# Editing a minibinder against a MoaD/ThiS family protein

The target is a MoaD/ThiS family protein from a Bacillota bacterium.

Target sequence: MRIKVFAGMKHFFGQKEEIDLSLEEPCSVGELTEKLNLPEDLHFVVVRDGQSLGSDDLVSDNDQVSLVRFVSGG

Starting binder sequence: HSVRERMRLLISKMKKSYKKFKKKHPGNYAALFRLQSLIDAAIDTYKESVDEEALKVTEFLYREFEKKIKSQ

Backbone model:
């Protein structure tokens, strides 16, 4: 799968804007977060086709998603 | 009509609405920080790429911005 990194997420991926990740089977967004080794306290959203995905939503190897960070303390 | 123009328009709409909101609610610091964060994310997205996926992210940020305005 292809992962685009936006809006302050670059720090966690060595300033890369795009990441390729191979999935053998569909996984949840929660599992994806663990595979990416992102901090548990990081507030970000996974966006597919302009729609946010929840932790239980599934992604597959043929998906393209964007990671977007914004401050939730508003 | 172009992706670039549509992204710029959405950012401009957010900036305009932010100014109006700040004028009406200058002491609502939490809301102002959230709204500014959404604008900043849209600007950063625009600086990084101008393509259909970046436009979809910008549209998502605009919807989140509008939700926050309406919830106040």

Every structure and binding outcome described here is predicted by computation, and none has been measured.

## Along the binder's third helix

In round 1, the binder edit K56->R appears to have no real effect on predicted binding. Arginine keeps the positive charge of this helix 3 lysine and spreads it over a broader group. Neither version can be placed reliably on the target, so there are no contacts to compare. The starting design remains the running best.

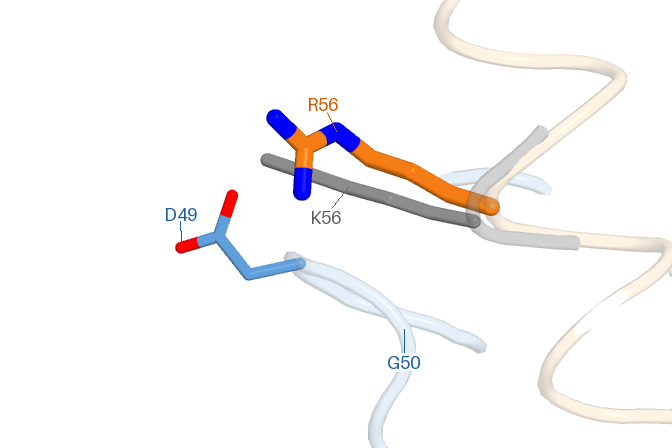
K56->R near target D49 and G50, with the old side chain in gray, the new one in orange and target residues in blue. Here and below, any dashes link polar atoms that lie close in one sampled model; the description keeps to bonds found in a majority of the models.

On the prediction for round 2, F60->Y would make binding about the same. Tyrosine adds a hydroxyl to an aromatic ring on helix 3. While the starting pose is uncertain, Y60 lies against target V45, V47, S52 and F70. This mostly nonpolar patch should suit a ring, but the contacts bring no clear advantage, and F60 stays.

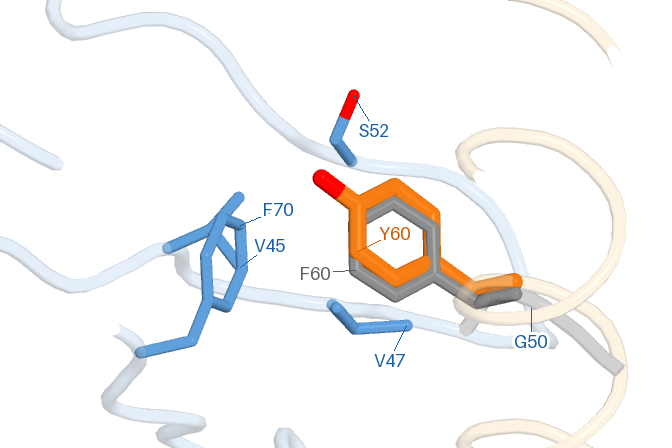
F60->Y with target V45, V47, S52 and F70.

Here's what K68->L does to this binder in round 3: it leaves predicted affinity essentially unchanged. Leucine replaces a charged helix 3 side chain with a hydrophobic one, but finds no consistent partner on the target, which may be why it adds nothing. The edit is dropped.

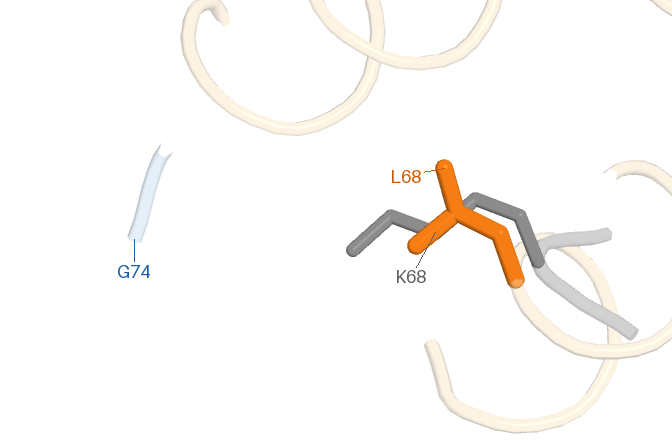
K68->L with target G74.

The L61->W variant of round 4 loses predicted affinity. A bulky indole may be harder to accommodate than leucine at this point on helix 3, but neither design has a dependable pose in which to check that idea. L61 is retained.

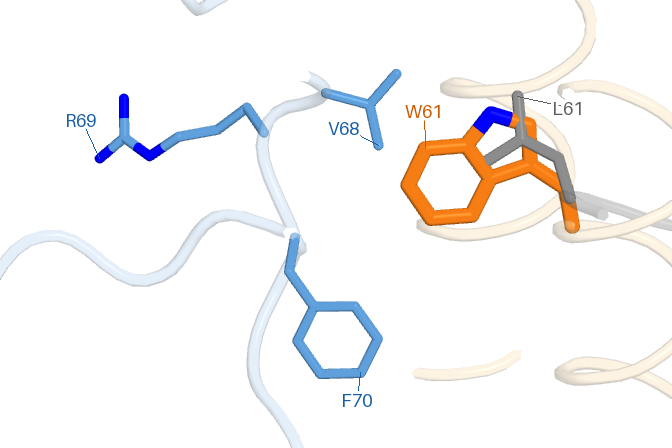
L61->W with target V68, R69 and F70.

Round 5's edit, K56->G, is likely a wash. Glycine removes the side chain altogether and tends to loosen a helix, and the binder's placement remains unresolved. With arginine and glycine both tolerated, the lysine seems to contribute little to the starting design, which is still the running best.

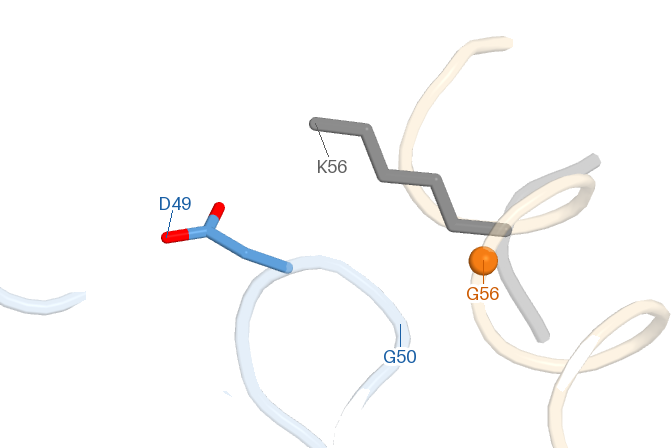
K56->G with target D49 and G50.

## Across helices 2 and 3

In round 6, E48->M/K56->Y appears to impair predicted binding. The pair replaces an acid on helix 2 and a base on helix 3 with uncharged, more hydrophobic side chains. No trustworthy pose is available to explain the loss, and it cannot be assigned to either edit alone. Both are discarded.

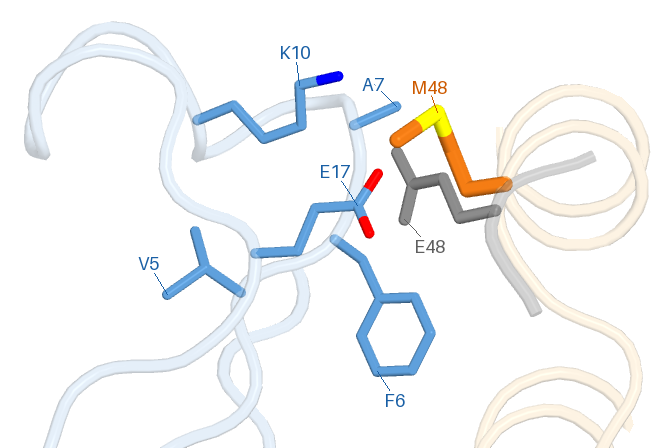
E48->M with target F6, A7, K10 and E17.

On the prediction for round 7, R34->I would leave binding much as it is. The isoleucine, on helix 2, rests against S72 and G73 in the target's tail, whereas the arginine has no settled placement. Serine and glycine offer little hydrophobic surface, so there may be little for isoleucine to gain. R34 stays.

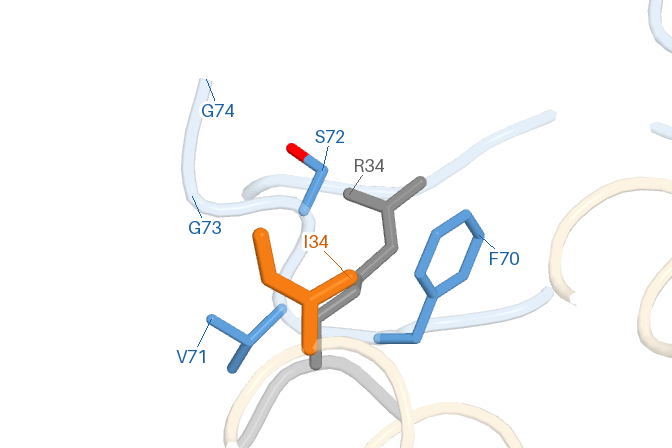
R34->I with target V71, S72 and G73.

Here's what A54->V does in round 8: it lowers predicted affinity. Valine branches close to the backbone and is less comfortable in a helix than alanine, so it may strain or crowd helix 3. With both poses uncertain, contacts cannot confirm this, and the edit is rejected.

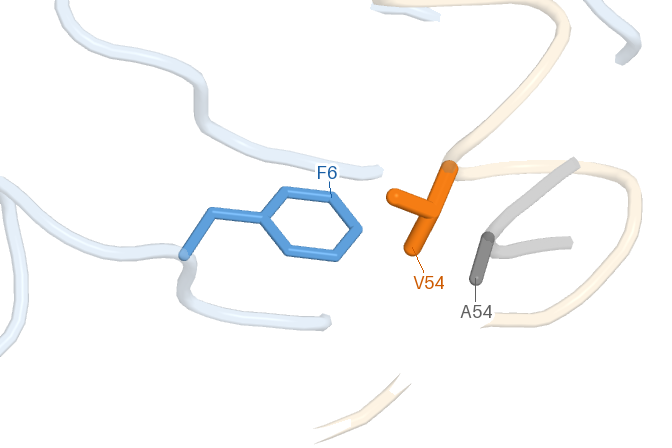
A54->V with target F6.

The V57->I variant of round 9 gains a great deal of predicted affinity. The binder, previously without a reliable placement, now sits with I57 of helix 3 against F6, S66 and V68 on the target's strands. Isoleucine keeps valine's branched shape and adds one carbon. That extra reach plausibly lets it fill the space beside the target's aromatic ring and valine, shielding nonpolar surface from water. This variant becomes the running best.

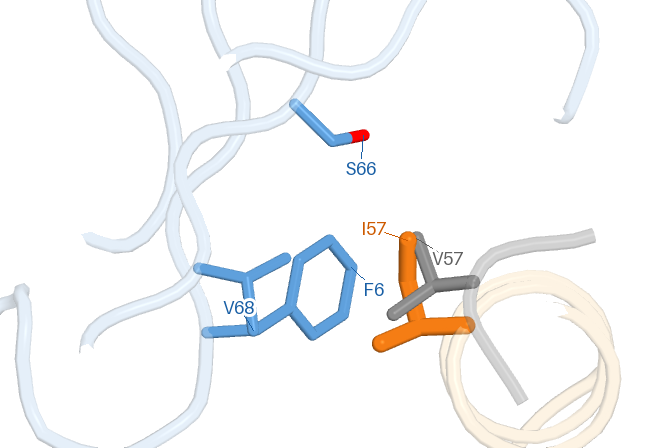
V57->I with target F6, S66 and V68.

## Facing the target's loops

Round 10's edit, F33->Y, likely makes no difference to the new running best. Either ring on helix 2 leans on target V71. The added hydroxyl picks up no new partner, which suggests that the shared ring is enough for this contact. F33 is kept.

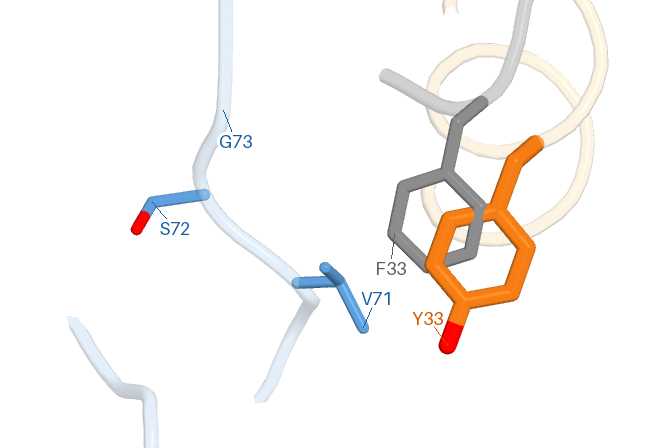
F33->Y with target V71, S72 and G73.

In round 11, E48->A appears to impair predicted binding severely. In the running best, E48 reaches from helix 2 to hydrogen-bond with the backbone of target A7 and G8, while also touching A7. A carboxylate is well suited to accepting hydrogen bonds from exposed backbone NH groups in a loop, and alanine cannot do this. The variant no longer has a well-defined pose, suggesting that the glutamate anchors the binder. E48 stays.

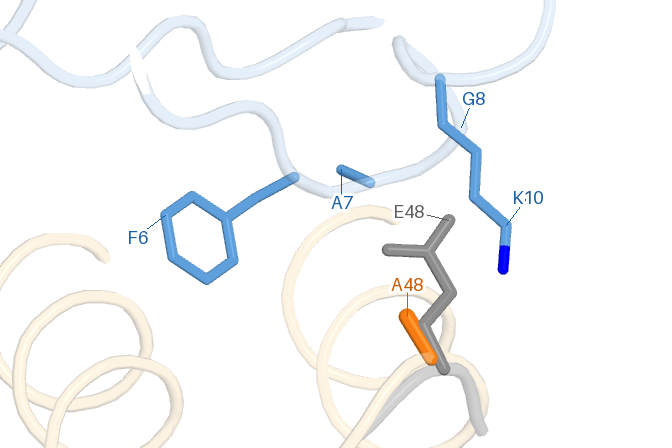
E48->A, laid onto the earlier design's pose, with target F6, A7, G8 and K10.

On the prediction for round 12, R63->N would make binding neither clearly stronger nor weaker. R63, on helix 3, hydrogen-bonds to the backbone of target G50, while the shorter asparagine makes no lasting contact. Hydrogen bonds differ in value, and this one may barely repay the cost of holding a flexible arginine still and displacing water. The running best keeps R63.

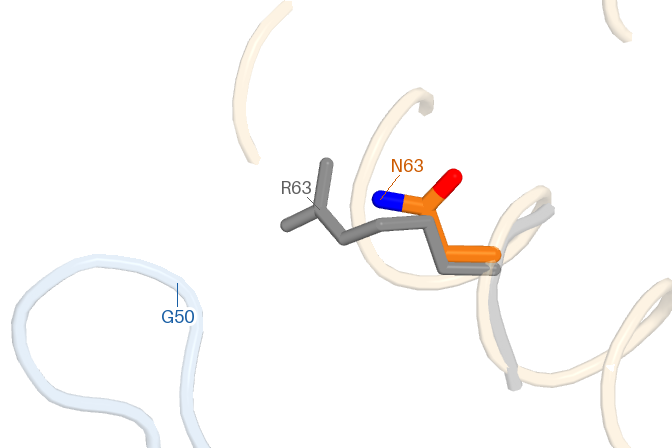
R63->N with target G50.

Here's what D44->Q/K68->I does in round 13: it raises predicted affinity. On helix 2, Q44 touches target A7 just as D44 does, and on helix 3 neither K68 nor I68 steadily engages the target. The new contact lies elsewhere, between binder E48 and target K10. Removing a negative charge one turn from E48 might help it settle, or I68 might act within the binder, but neither edit is tested alone. Both join I57 in the running best.

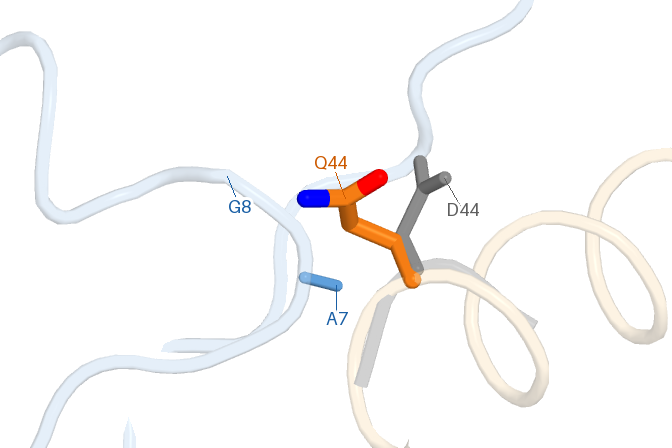
D44->Q with target A7 and G8.

The L38->A variant of round 14 gains predicted affinity. This helix 2 position contacts target F70 both before and after the side chain shrinks. Around it, binder L61 now meets target V68, and binder E64 meets target F70. Meanwhile, binder F33, E53 and I57 lose touch with target G73, K4 and S66, respectively. The smaller, helix-favoring alanine may leave room for the helices to seat more snugly around target F70, outweighing those losses. A38 is carried forward.

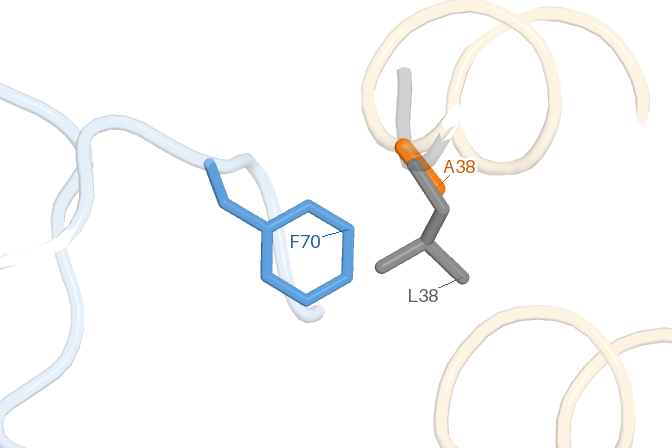
L38->A with target F70.

Round 15's pair, E48->Y/L61->A, is likely a major setback. In the running best, E48 bonds to the backbone of target A7 and G8 and lies against A7 and K10, while L61 covers target V68 and F70. Tyrosine lacks the carboxylate, alanine lacks leucine's reach, and the variant cannot be placed with confidence. Round 11 suggests that losing E48 could be enough, but the shares of the two edits are unknown. Neither is kept.

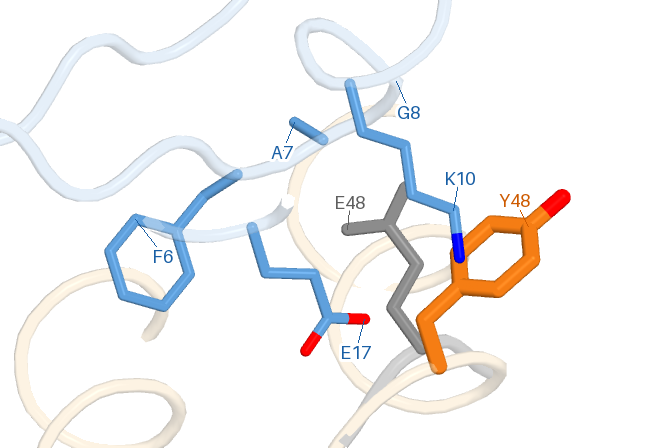
E48->Y, laid onto the earlier design's pose, with target A7, G8 and K10.

In round 16, R34->N appears to have little effect on predicted binding. Arginine and asparagine both sit against target G73. Together with the isoleucine of round 7, this suggests that the target's tail has little preference for charge or size at this position. The running best is unchanged.

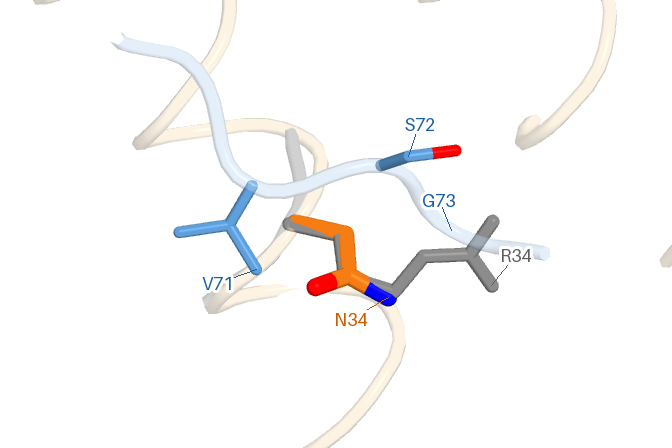
R34->N with target V71, S72 and G73.

## The whole interface

The best design overall carries L38->A/D44->Q/V57->I/K68->I. It is predicted to bind far better than the start, and its interface is modelled with confidence.

Final binder sequence: HSVRERMRLLISKMKKSYKKFKKKHPGNYAALFRLQSAIDAAIQTYKESVDEEALKITEFLYREFEKIIKSQ

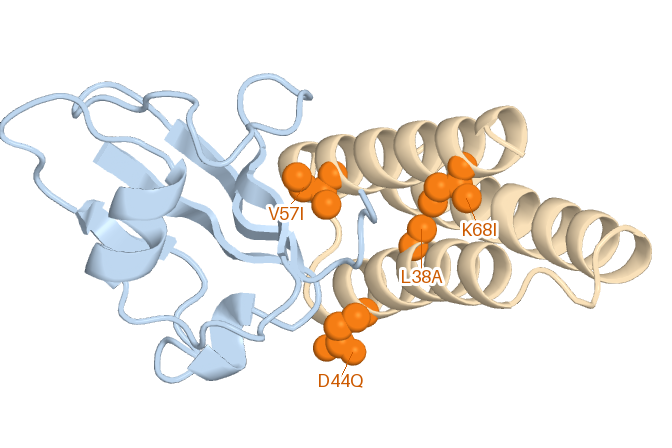
The final complex, with the target in pale blue, the binder in pale orange and side chains that differ from the start as orange spheres.

The predictions favor a binder that lays a hydrophobic face of helix 3 across the target's strands. Isoleucine at binder position 57 fits target F6 and V68, an aromatic ring at 60 covers target V45, V47 and S52, and leucine at 61 spans target V68 and F70. Binder E53 and E64 border this face, touching target F6 and F70, respectively.

On helix 2, the predictions favor glutamate at 48 to hydrogen-bond with the backbone of target A7 and G8, and a small alanine at 38 beside target F70. Binder S37 bonds to the backbone of target V71, though its importance is untested. Q44 is supported only in combination with I68 on helix 3. Binder positions 33, 34 and 63 touch the target but tolerate the substitutions tried.

The clearest thing to avoid is replacing binder E48, since every variant without it is predicted to bind worse. Tryptophan at 61 and valine at 54 are also disfavored in the starting design. In these models, the target rewards side chains sized to each site, with a little more reach at binder position 57 and less bulk at 38.